Designing a minibinder for a DUF6922 domain-containing protein

The target is a DUF6922 domain-containing protein from the Patescibacteria group.

Target sequence: MIPKNLQGVLWSVGIDKLDLQKDKAYIINQVLAYGTWGQLKWLFRVYSKKEIKKIFVEKPQKDYVFPSFNFVKNFLLDLNHTSLNPAKYVKTFPRNLG

Starting binder sequence: DEERKERLRALARKIRKKLLDKVENGKIDEEDLFSIFFEALIVIFIIMTGDPEEAISEGKELAKEFLDKAEDLEEAINNFFDFLEWQIDRYQ

A model of the two together, with the target as the first chain:
Amino acid sequence: MIPKNLQGVLWSVGIDKLDLQKDKAYIINQVLAYGTWGQLKWLFRVYSKKEIKKIFVEKPQKDYVFPSFNFVKNFLLDLNHTSLNPAKYVKTFPRNLG
Amino acid sequence: DEERKERLRALARKIRKKLLDKVENGKIDEEDLFSIFFEALIVIFIIMTGDPEEAISEGKELAKEFLDKAEDLEEAINNFFDFLEWQIDRYQ
């Protein structure tokens, strides 16, 4: 069951209409980018770390700022030694400046 | 509001730099960092949950995890402040 308090994070679809398997990528990406600490703990209870890593790596979403991306990548997912392109995750904070 | 968030980001970055400098100079140890992380997390979790007992329990566990997962104190500080900026970014 998806907790009702996740509706604020899963804003595109009503909780009652979400499926944990069909909407896995949406749920994982939204909770990683926007969830509270308690909601993140729920995510790791529902999905394996391997599943969460797979979605994060294979289906990047540009929803992060740099520190949030670093926190998720390195602390939550233990991807410290994996080369990921930050441009696929981090919303551009300087546009075309070096 | 956005101005308040920007002030919090600036403050967090200033404190982050100060703590990193203290670690490099050997002026702060693991027990000091645990206390700093724990106190900050209690405040954050009280705001989020309204439950002081849960905030203390969750804050202690997460403060320990930041220190246990890190290879050194510099990494612990960087991970902790990445978490704080994650919280600021999403806080209304």

All structures and effects on binding described here are computed estimates, and none has been tested by experiment.

1. Problem: What happens on changing binder Phe45 to Gln and Phe83 to Tyr? Solution: The mutant scores below its parent, meaning the best design so far, here the starting binder. Phe45 in helix 2 rests on target Trp37, and Phe83 in helix 4 on target Phe71. Polar groups may suit these aromatic surfaces poorly, but the mutant cannot be placed reliably on the target. The parent is kept.

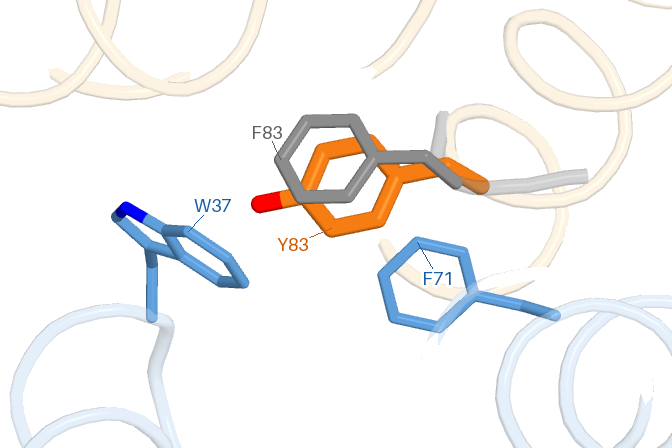
Binder Phe83 to Tyr, with the old side chain gray, the new one orange, and target Trp37 and Phe71 blue. The close-ups each come from a single predicted structure, whose polar contacts are dashed; the discussion ignores those that don't recur across predictions.

2. Problem: What is the effect of binder Lys69 to Phe and Arg90 to Lys? Solution: Predicted affinity falls, so neither is retained. Lys69 in helix 3 lies near the like-charged target Lys49, but forms a salt bridge with target Asp78 and a hydrogen bond to the target's Phe75 backbone. Phenylalanine can make neither. Arg90 in helix 4 bonds to the target's Tyr34 backbone, which the shorter lysine might miss, although the new contacts are uncertain.

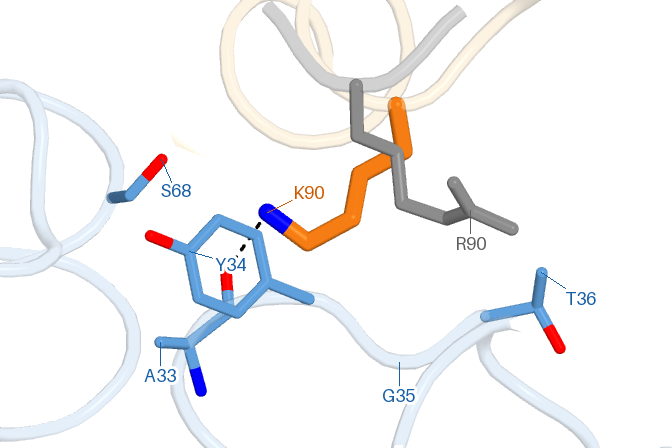
Binder Arg90 to Lys, with target Ala33, Tyr34 and Gly35.

3. Problem: How does the binder fare with Phe83 to Trp and Glu85 to Gln? Solution: It is expected to be a weaker binder, and the parent stays. These helix 4 residues originally touch target Phe71 and Pro67, respectively. The larger tryptophan may crowd the interface, but no dependable arrangement emerges to confirm this.

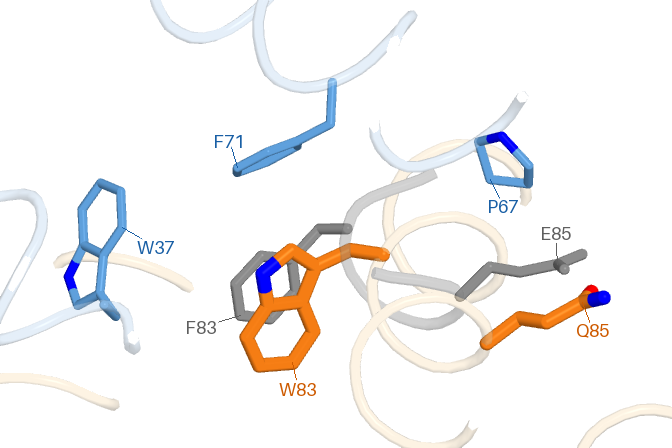
Binder Phe83 to Trp and Glu85 to Gln, with target Trp37, Pro67 and Phe71.

4. Problem: What follows from Leu62 to Ile and Phe66 to Leu in binder helix 3? Solution: The modelled interaction gets weaker, and both are dropped. Leu62 lies against target Trp37 and Phe75, and Phe66 against target Phe71 and Phe75. Both replacements are still hydrophobic, suggesting that shape matters too, though the mutant's placement is unresolved.

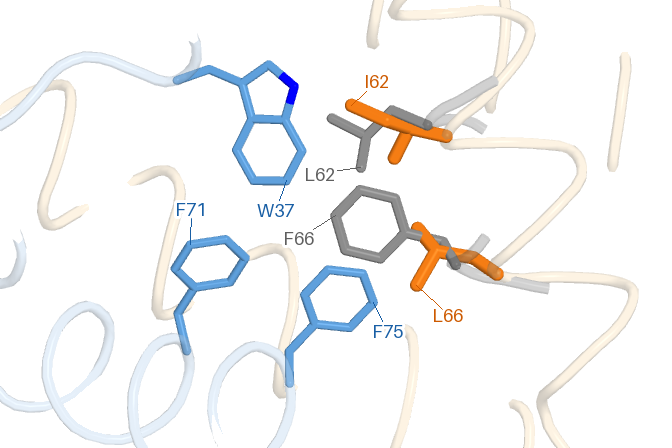
Binder Leu62 to Ile and Phe66 to Leu, overlaid on the parent's pose, with target Trp37, Phe71 and Phe75.

5. Problem: What if binder Phe83 to Trp is paired with Glu85 to Ile? Solution: The mutant is inferior by the score and is set aside. Its pose is too uncertain to show whether the contacts with target Phe71 and Pro67 survive. Tryptophan has now lost with two different partners, hinting at limited room, but both mutants also remove the charge of Glu85.

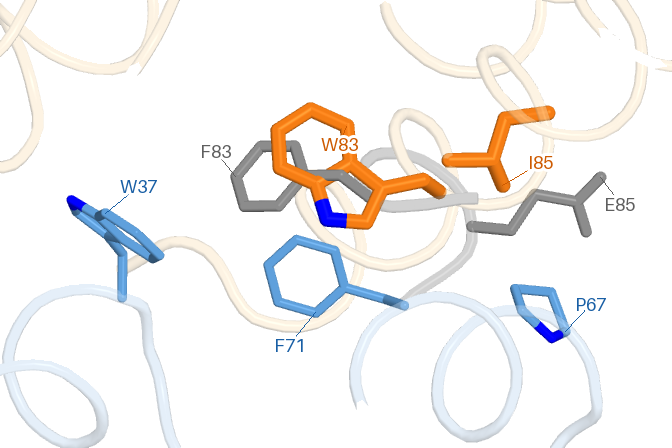
Binder Phe83 to Trp and Glu85 to Ile, with target Trp37, Pro67 and Phe71.

6. Problem: What comes of binder Glu58 to Lys and Asp89 to Ala? Solution: Predicted affinity falls, leaving the parent in place. Glu58 in helix 3 forms a salt bridge with target Lys41, while Asp89 in helix 4 only grazes target Val65 and Ser68. The charge reversal plausibly turns attraction into repulsion, though the new geometry is unclear.

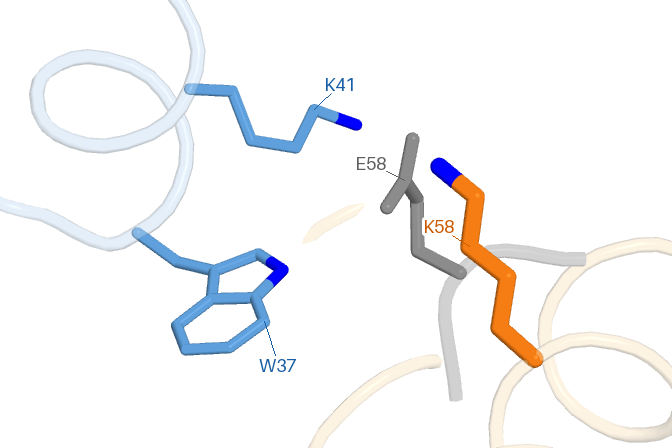
Binder Glu58 to Lys, with target Trp37 and Lys41.

7. Problem: What do Asn79 to Phe and Trp86 to His do in binder helix 4? Solution: The mutant scores far above the parent and replaces it. Asn79 touched target Phe75, whereas Phe79 covers both that ring and target Asn74. Trp86 spread across target Gly35, Thr36, Trp37, Leu40, Ser68 and Phe71; the smaller His86 hydrogen-bonds to the target's Ser68 and Gly35 backbone. Added aromatic packing and a better polar match may both help, but their shares cannot be separated.

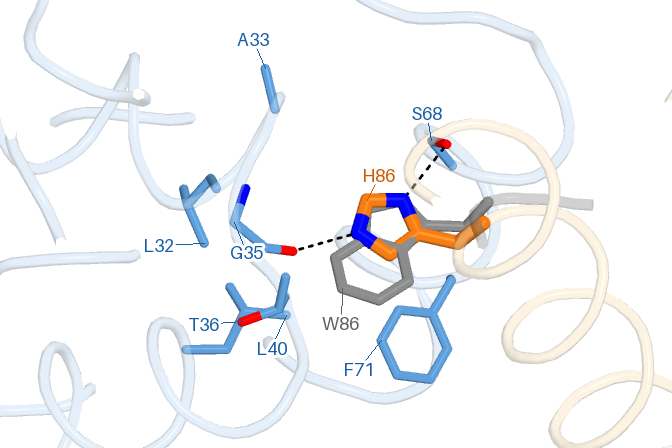
Binder Trp86 to His, with target Gly35, Thr36, Leu40, Ser68 and Phe71.

8. Problem: How does the binder respond to Asn78 to Glu and Phe79 to Asn? Solution: Predicted affinity falls sharply, and the parent stands. Position 78 in helix 4 has no lasting target contact in either form, while Asn79 keeps target Phe75 but loses target Asn74. Removing the ring is a plausible cause, though the added charge could act indirectly.

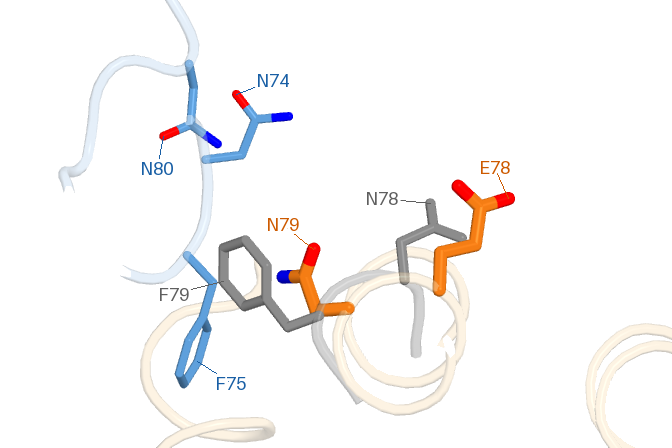
Binder Asn78 to Glu and Phe79 to Asn, with target Asn74, Phe75 and Asn80.

9. Problem: What results from Leu62 to Asp and Glu65 to Met in binder helix 3? Solution: The modelled interaction gets much weaker, so neither is kept. Asp62 gains a hydrogen bond to target Trp37 and a salt bridge with target Lys41, but gives up leucine's contact with target Phe75. Met65 keeps target Phe75 and adds target Trp37. The cost of placing a charge beside aromatic rings may outweigh the new bonds.

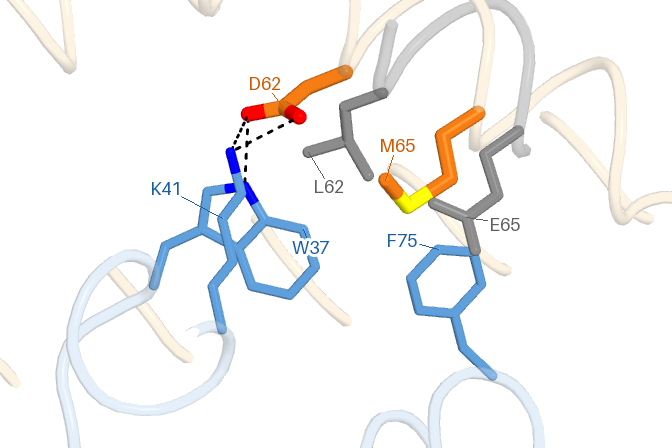
Binder Leu62 to Asp and Glu65 to Met, with target Trp37, Lys41 and Phe75.

10. Problem: How do Phe79 to Met and Asp82 to Thr affect the binder? Solution: It is expected to be a far weaker binder, and the parent remains. Phe79 covers target Asn74 and Phe75, and Asp82 touches target Phe71. Losing the flat ring may hurt, as may putting a beta-branched threonine in helix 4, but the mutant has no trustworthy pose to inspect.

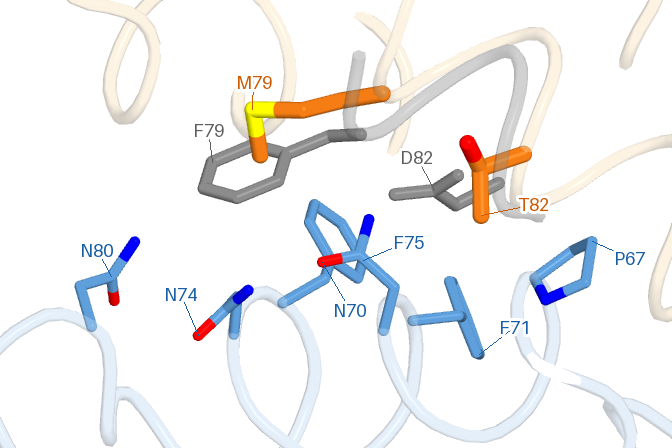
Binder Phe79 to Met and Asp82 to Thr, with target Phe71, Asn74 and Phe75.

11. Problem: What happens with Asp89 to Leu and Arg90 to Gln in binder helix 4? Solution: Predicted affinity rises, and this mutant becomes the parent. Asp89 rested on target Val65, which Leu89 only brushes. Gln90 still lies against target Tyr34, but its hydrogen bond moves from that residue's backbone to that of target Ala33. Binder His86 switches its backbone partner from target Gly35 to Leu32 and adds contact with target Phe71, while binder Gln87 takes over the Gly35 bond. This rearrangement may underlie the gain.

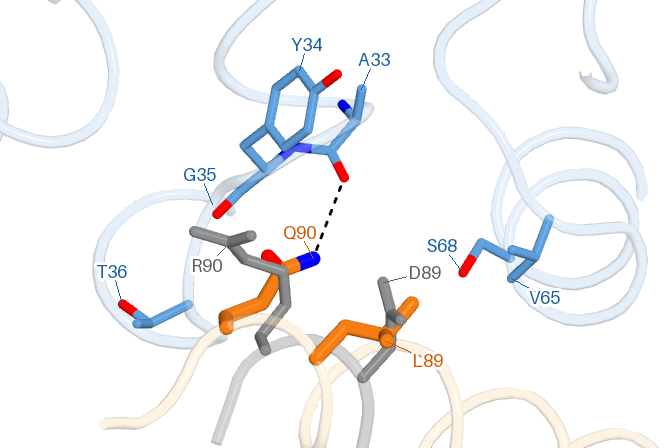
Binder Asp89 to Leu and Arg90 to Gln, with target Ala33, Tyr34, Val65 and Ser68.

12. Problem: Where do Glu65 to Met and Phe79 to Arg leave the binder? Solution: It scores below the parent, which is retained. Both positions still touch target Phe75, and Arg79 also reaches target Asn74. However, binder His86 returns from target Leu32 to Gly35, binder Gln87 loses its bond there, and binder Tyr91 leaves target Thr36. These shifts, or a charge replacing the aromatic ring, could be responsible.

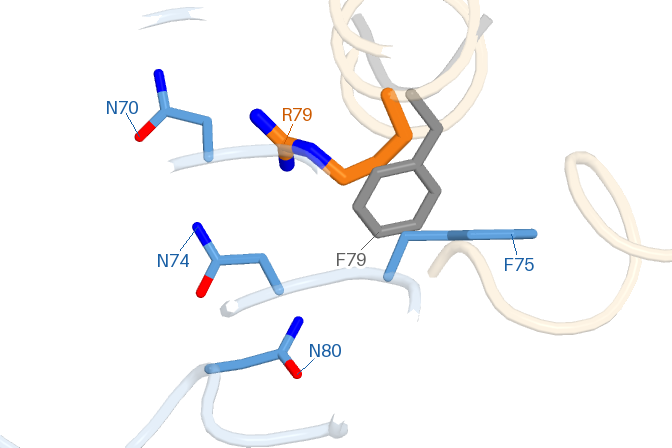
Binder Phe79 to Arg, with target Asn70, Asn74, Phe75 and Asn80.

13. Problem: What is the outcome of binder Phe45 to Leu and Phe79 to Asn? Solution: Predicted affinity is about unchanged, and the parent stays. Leu45 only skims target Trp37, and Asn79 loses target Asn74. The three backbone bonds gained in mutant 11 disappear, while binder His86 bonds to target Gly35 and binder Glu71 to target His81. The contacts do not readily explain the tie, which suggests that Phe79 is not indispensable.

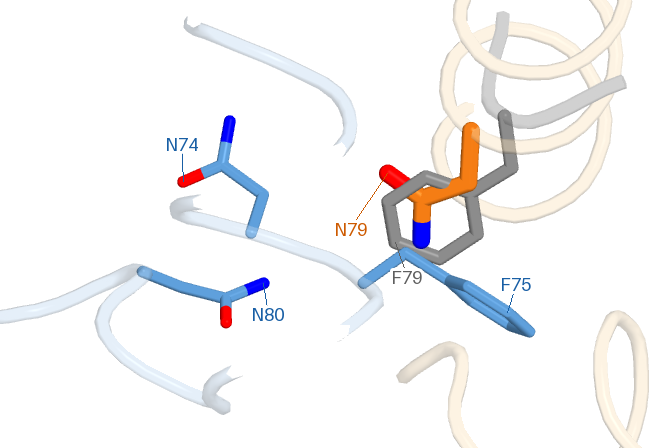
Binder Phe79 to Asn, with target Asn74, Phe75 and Asn80.

14. Problem: How does a binder carrying Phe66 to Trp and Phe79 to Met compare? Solution: It is far inferior by the score and is discarded. Trp66 keeps the contact with target Phe75, but Met79 hardly reaches target Asn74 and Phe75, and binder Gln87 loses target Gly35 and Thr36. New contacts with target Asn70 and His81 apparently do not compensate. Both Met79 mutants suffer large losses, implicating methionine without isolating it.

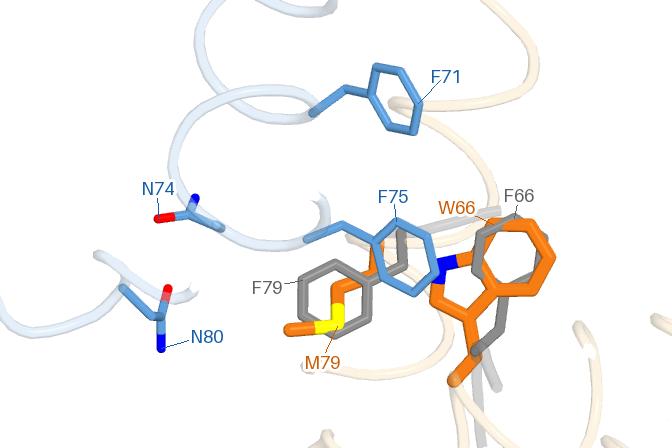
Binder Phe66 to Trp and Phe79 to Met, with target Phe71, Asn74 and Phe75.

15. Problem: What follows from Glu6 to Arg and Lys18 to Arg in binder helix 1? Solution: The mutant is expected to be a stronger binder and becomes the parent. Neither position makes a consistent target contact before or after, so contacts do not explain the gain. An effect on the binder's fold or net charge is possible.

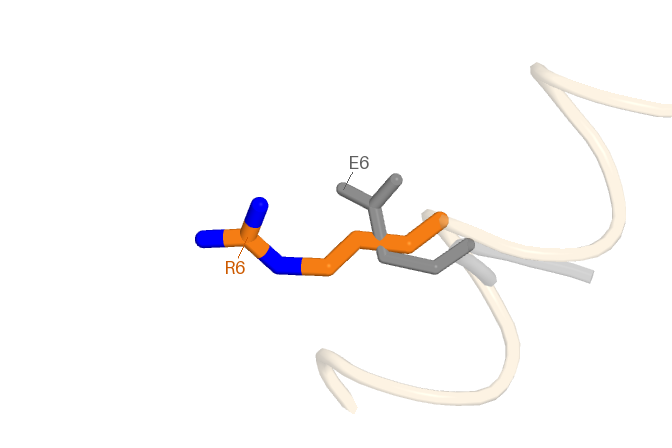
Binder Glu6 to Arg, with no target residue near enough to draw.

16. Problem: What is the effect of binder Asp72 to Asn and Phe79 to Asn? Solution: The modelled interaction gets weaker, and neither is carried forward. Position 72, in a loop, does not steadily engage the target in either form. Asn79 again loses target Asn74, and binder His86 moves from target Leu32 to Gly35 as binder Gln87 loses its bond there. Mutant 13 tolerated similar changes, so their cost may depend on context, or the loop mutation may contribute.

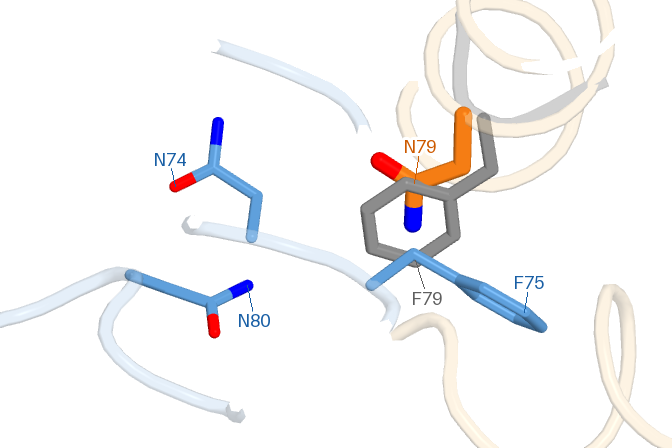
Binder Phe79 to Asn, beside target Asn74, Phe75 and Asn80.

17. Problem: What do binder Lys17 to Arg and Met48 to Glu bring? Solution: The mutant scores about level with the parent, which is kept. Position 17 in helix 1 has no regular target partner. In helix 2, Met48 grazed target Thr36 and Trp37, whereas Glu48 hydrogen-bonds to the target's Thr36 and Gly38 backbone. The cost of stripping water from glutamate may cancel the benefit of these bonds.

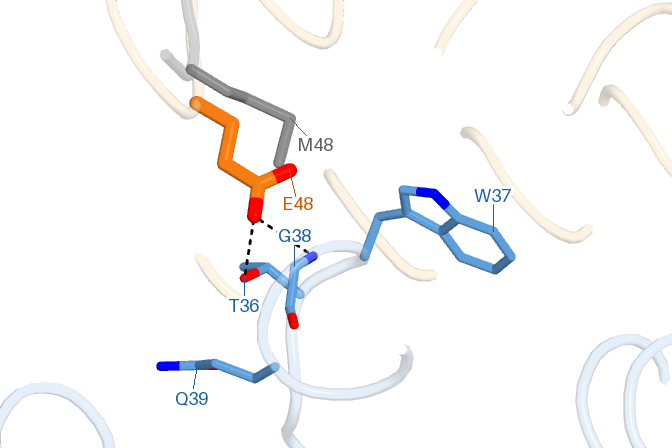
Binder Met48 to Glu, with target Thr36, Trp37, Gly38 and Gln39.

18. Problem: How does the binder fare with His86 to Tyr and Gln90 to Leu? Solution: Predicted affinity falls, and both are dropped. Tyr86 retains the backbone bond to target Leu32 but loses the hydrogen bond to target Ser68. Leu90, lacking a polar side chain, loses the bond to target Ala33 and shifts from target Tyr34 and Gly35 to Val65 and Pro67. This region seems to favor polar partners over extra hydrophobic bulk.

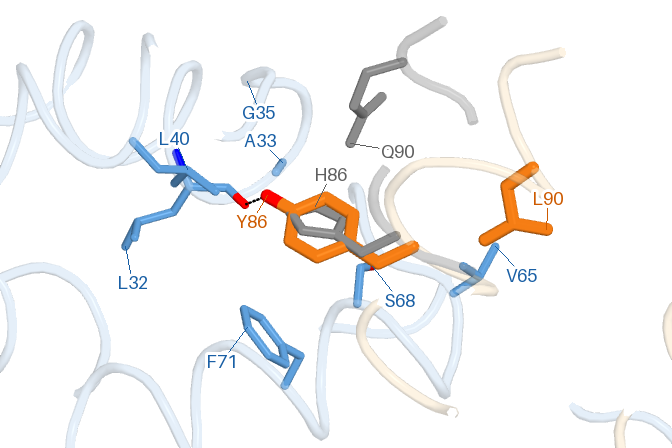
Binder His86 to Tyr and Gln90 to Leu, with target Leu32, Ala33, Val65 and Ser68.

19. Problem: What comes of Gln87 to Glu and Gln90 to Arg in binder helix 4? Solution: The modelled interaction stays about as strong, and the parent is retained. Glu87 loses glutamine's bonds to the backbone of target Gly35 and Trp37. Arg90 lies against target Tyr34 and Thr36 without bonding to target Ala33. The tie suggests that these bonds are less decisive than they look.

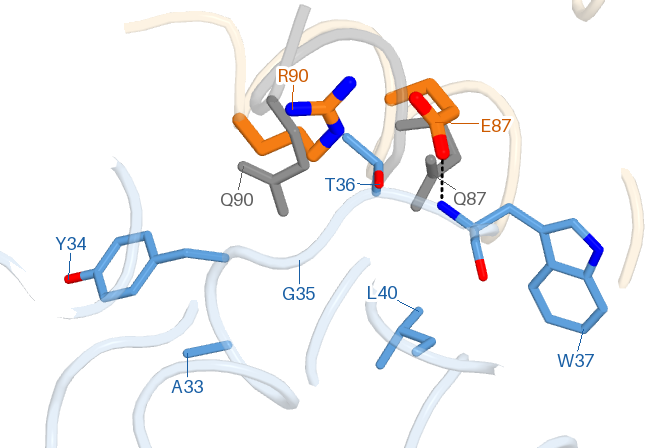
Binder Gln87 to Glu and Gln90 to Arg, with target Ala33, Tyr34, Gly35, Thr36 and Trp37.

The best design overall is mutant 15, which scores far above the starting binder and has a confidently predicted interface. It carries Glu6 to Arg, Lys18 to Arg, Asn79 to Phe, Trp86 to His, Asp89 to Leu and Arg90 to Gln.

Final binder sequence: DEERKRRLRALARKIRKRLLDKVENGKIDEEDLFSIFFEALIVIFIIMTGDPEEAISEGKELAKEFLDKAEDLEEAINFFFDFLEHQILQYQ

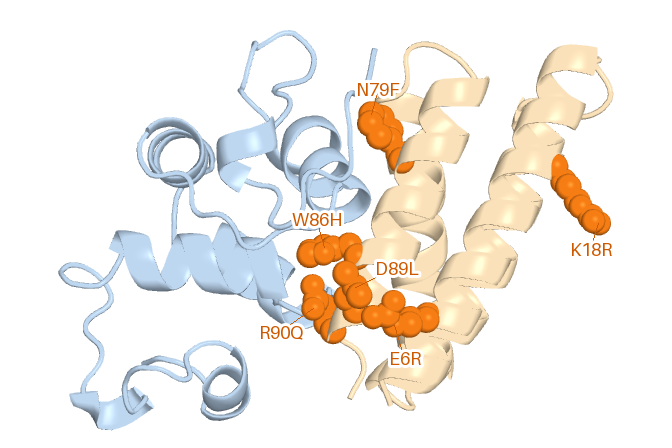
The whole final complex, with the target pale blue, the binder pale orange, and side chains that differ from the start as orange spheres.

The predictions favor a binder that covers target Trp37, Phe71 and Phe75 with well-fitted hydrophobic side chains: leucine at binder position 62 and phenylalanine at 45, 66, 79 and 83, although one mutant changes 45 and 79 with little effect. Flanking this patch, an acid at binder position 58 pairs with target Lys41, and a base at 69 with target Asp78.

Near target Ser68 and the target backbone from Leu32 to Trp37, the predictions favor polar side chains, with histidine at binder position 86 and glutamine at 87 and 90, where glutamate and arginine together do about as well. The histidine's bond to target Ser68 persists through the gains and ties, while its backbone partner can vary. Binder Leu89, Arg6 and Arg18 accompany gains without a clear interface role.

Because all mutations came in pairs, advice on single positions is an inference. In the binder, the predictions disfavor a charge at 62, a positive charge at 58, methionine at 79, larger rings at 83 or 86, and giving up the salt bridge at 69. Extra hydrogen bonds alone do not ensure higher predicted affinity, especially when they come at the expense of packing against the target's aromatic rings.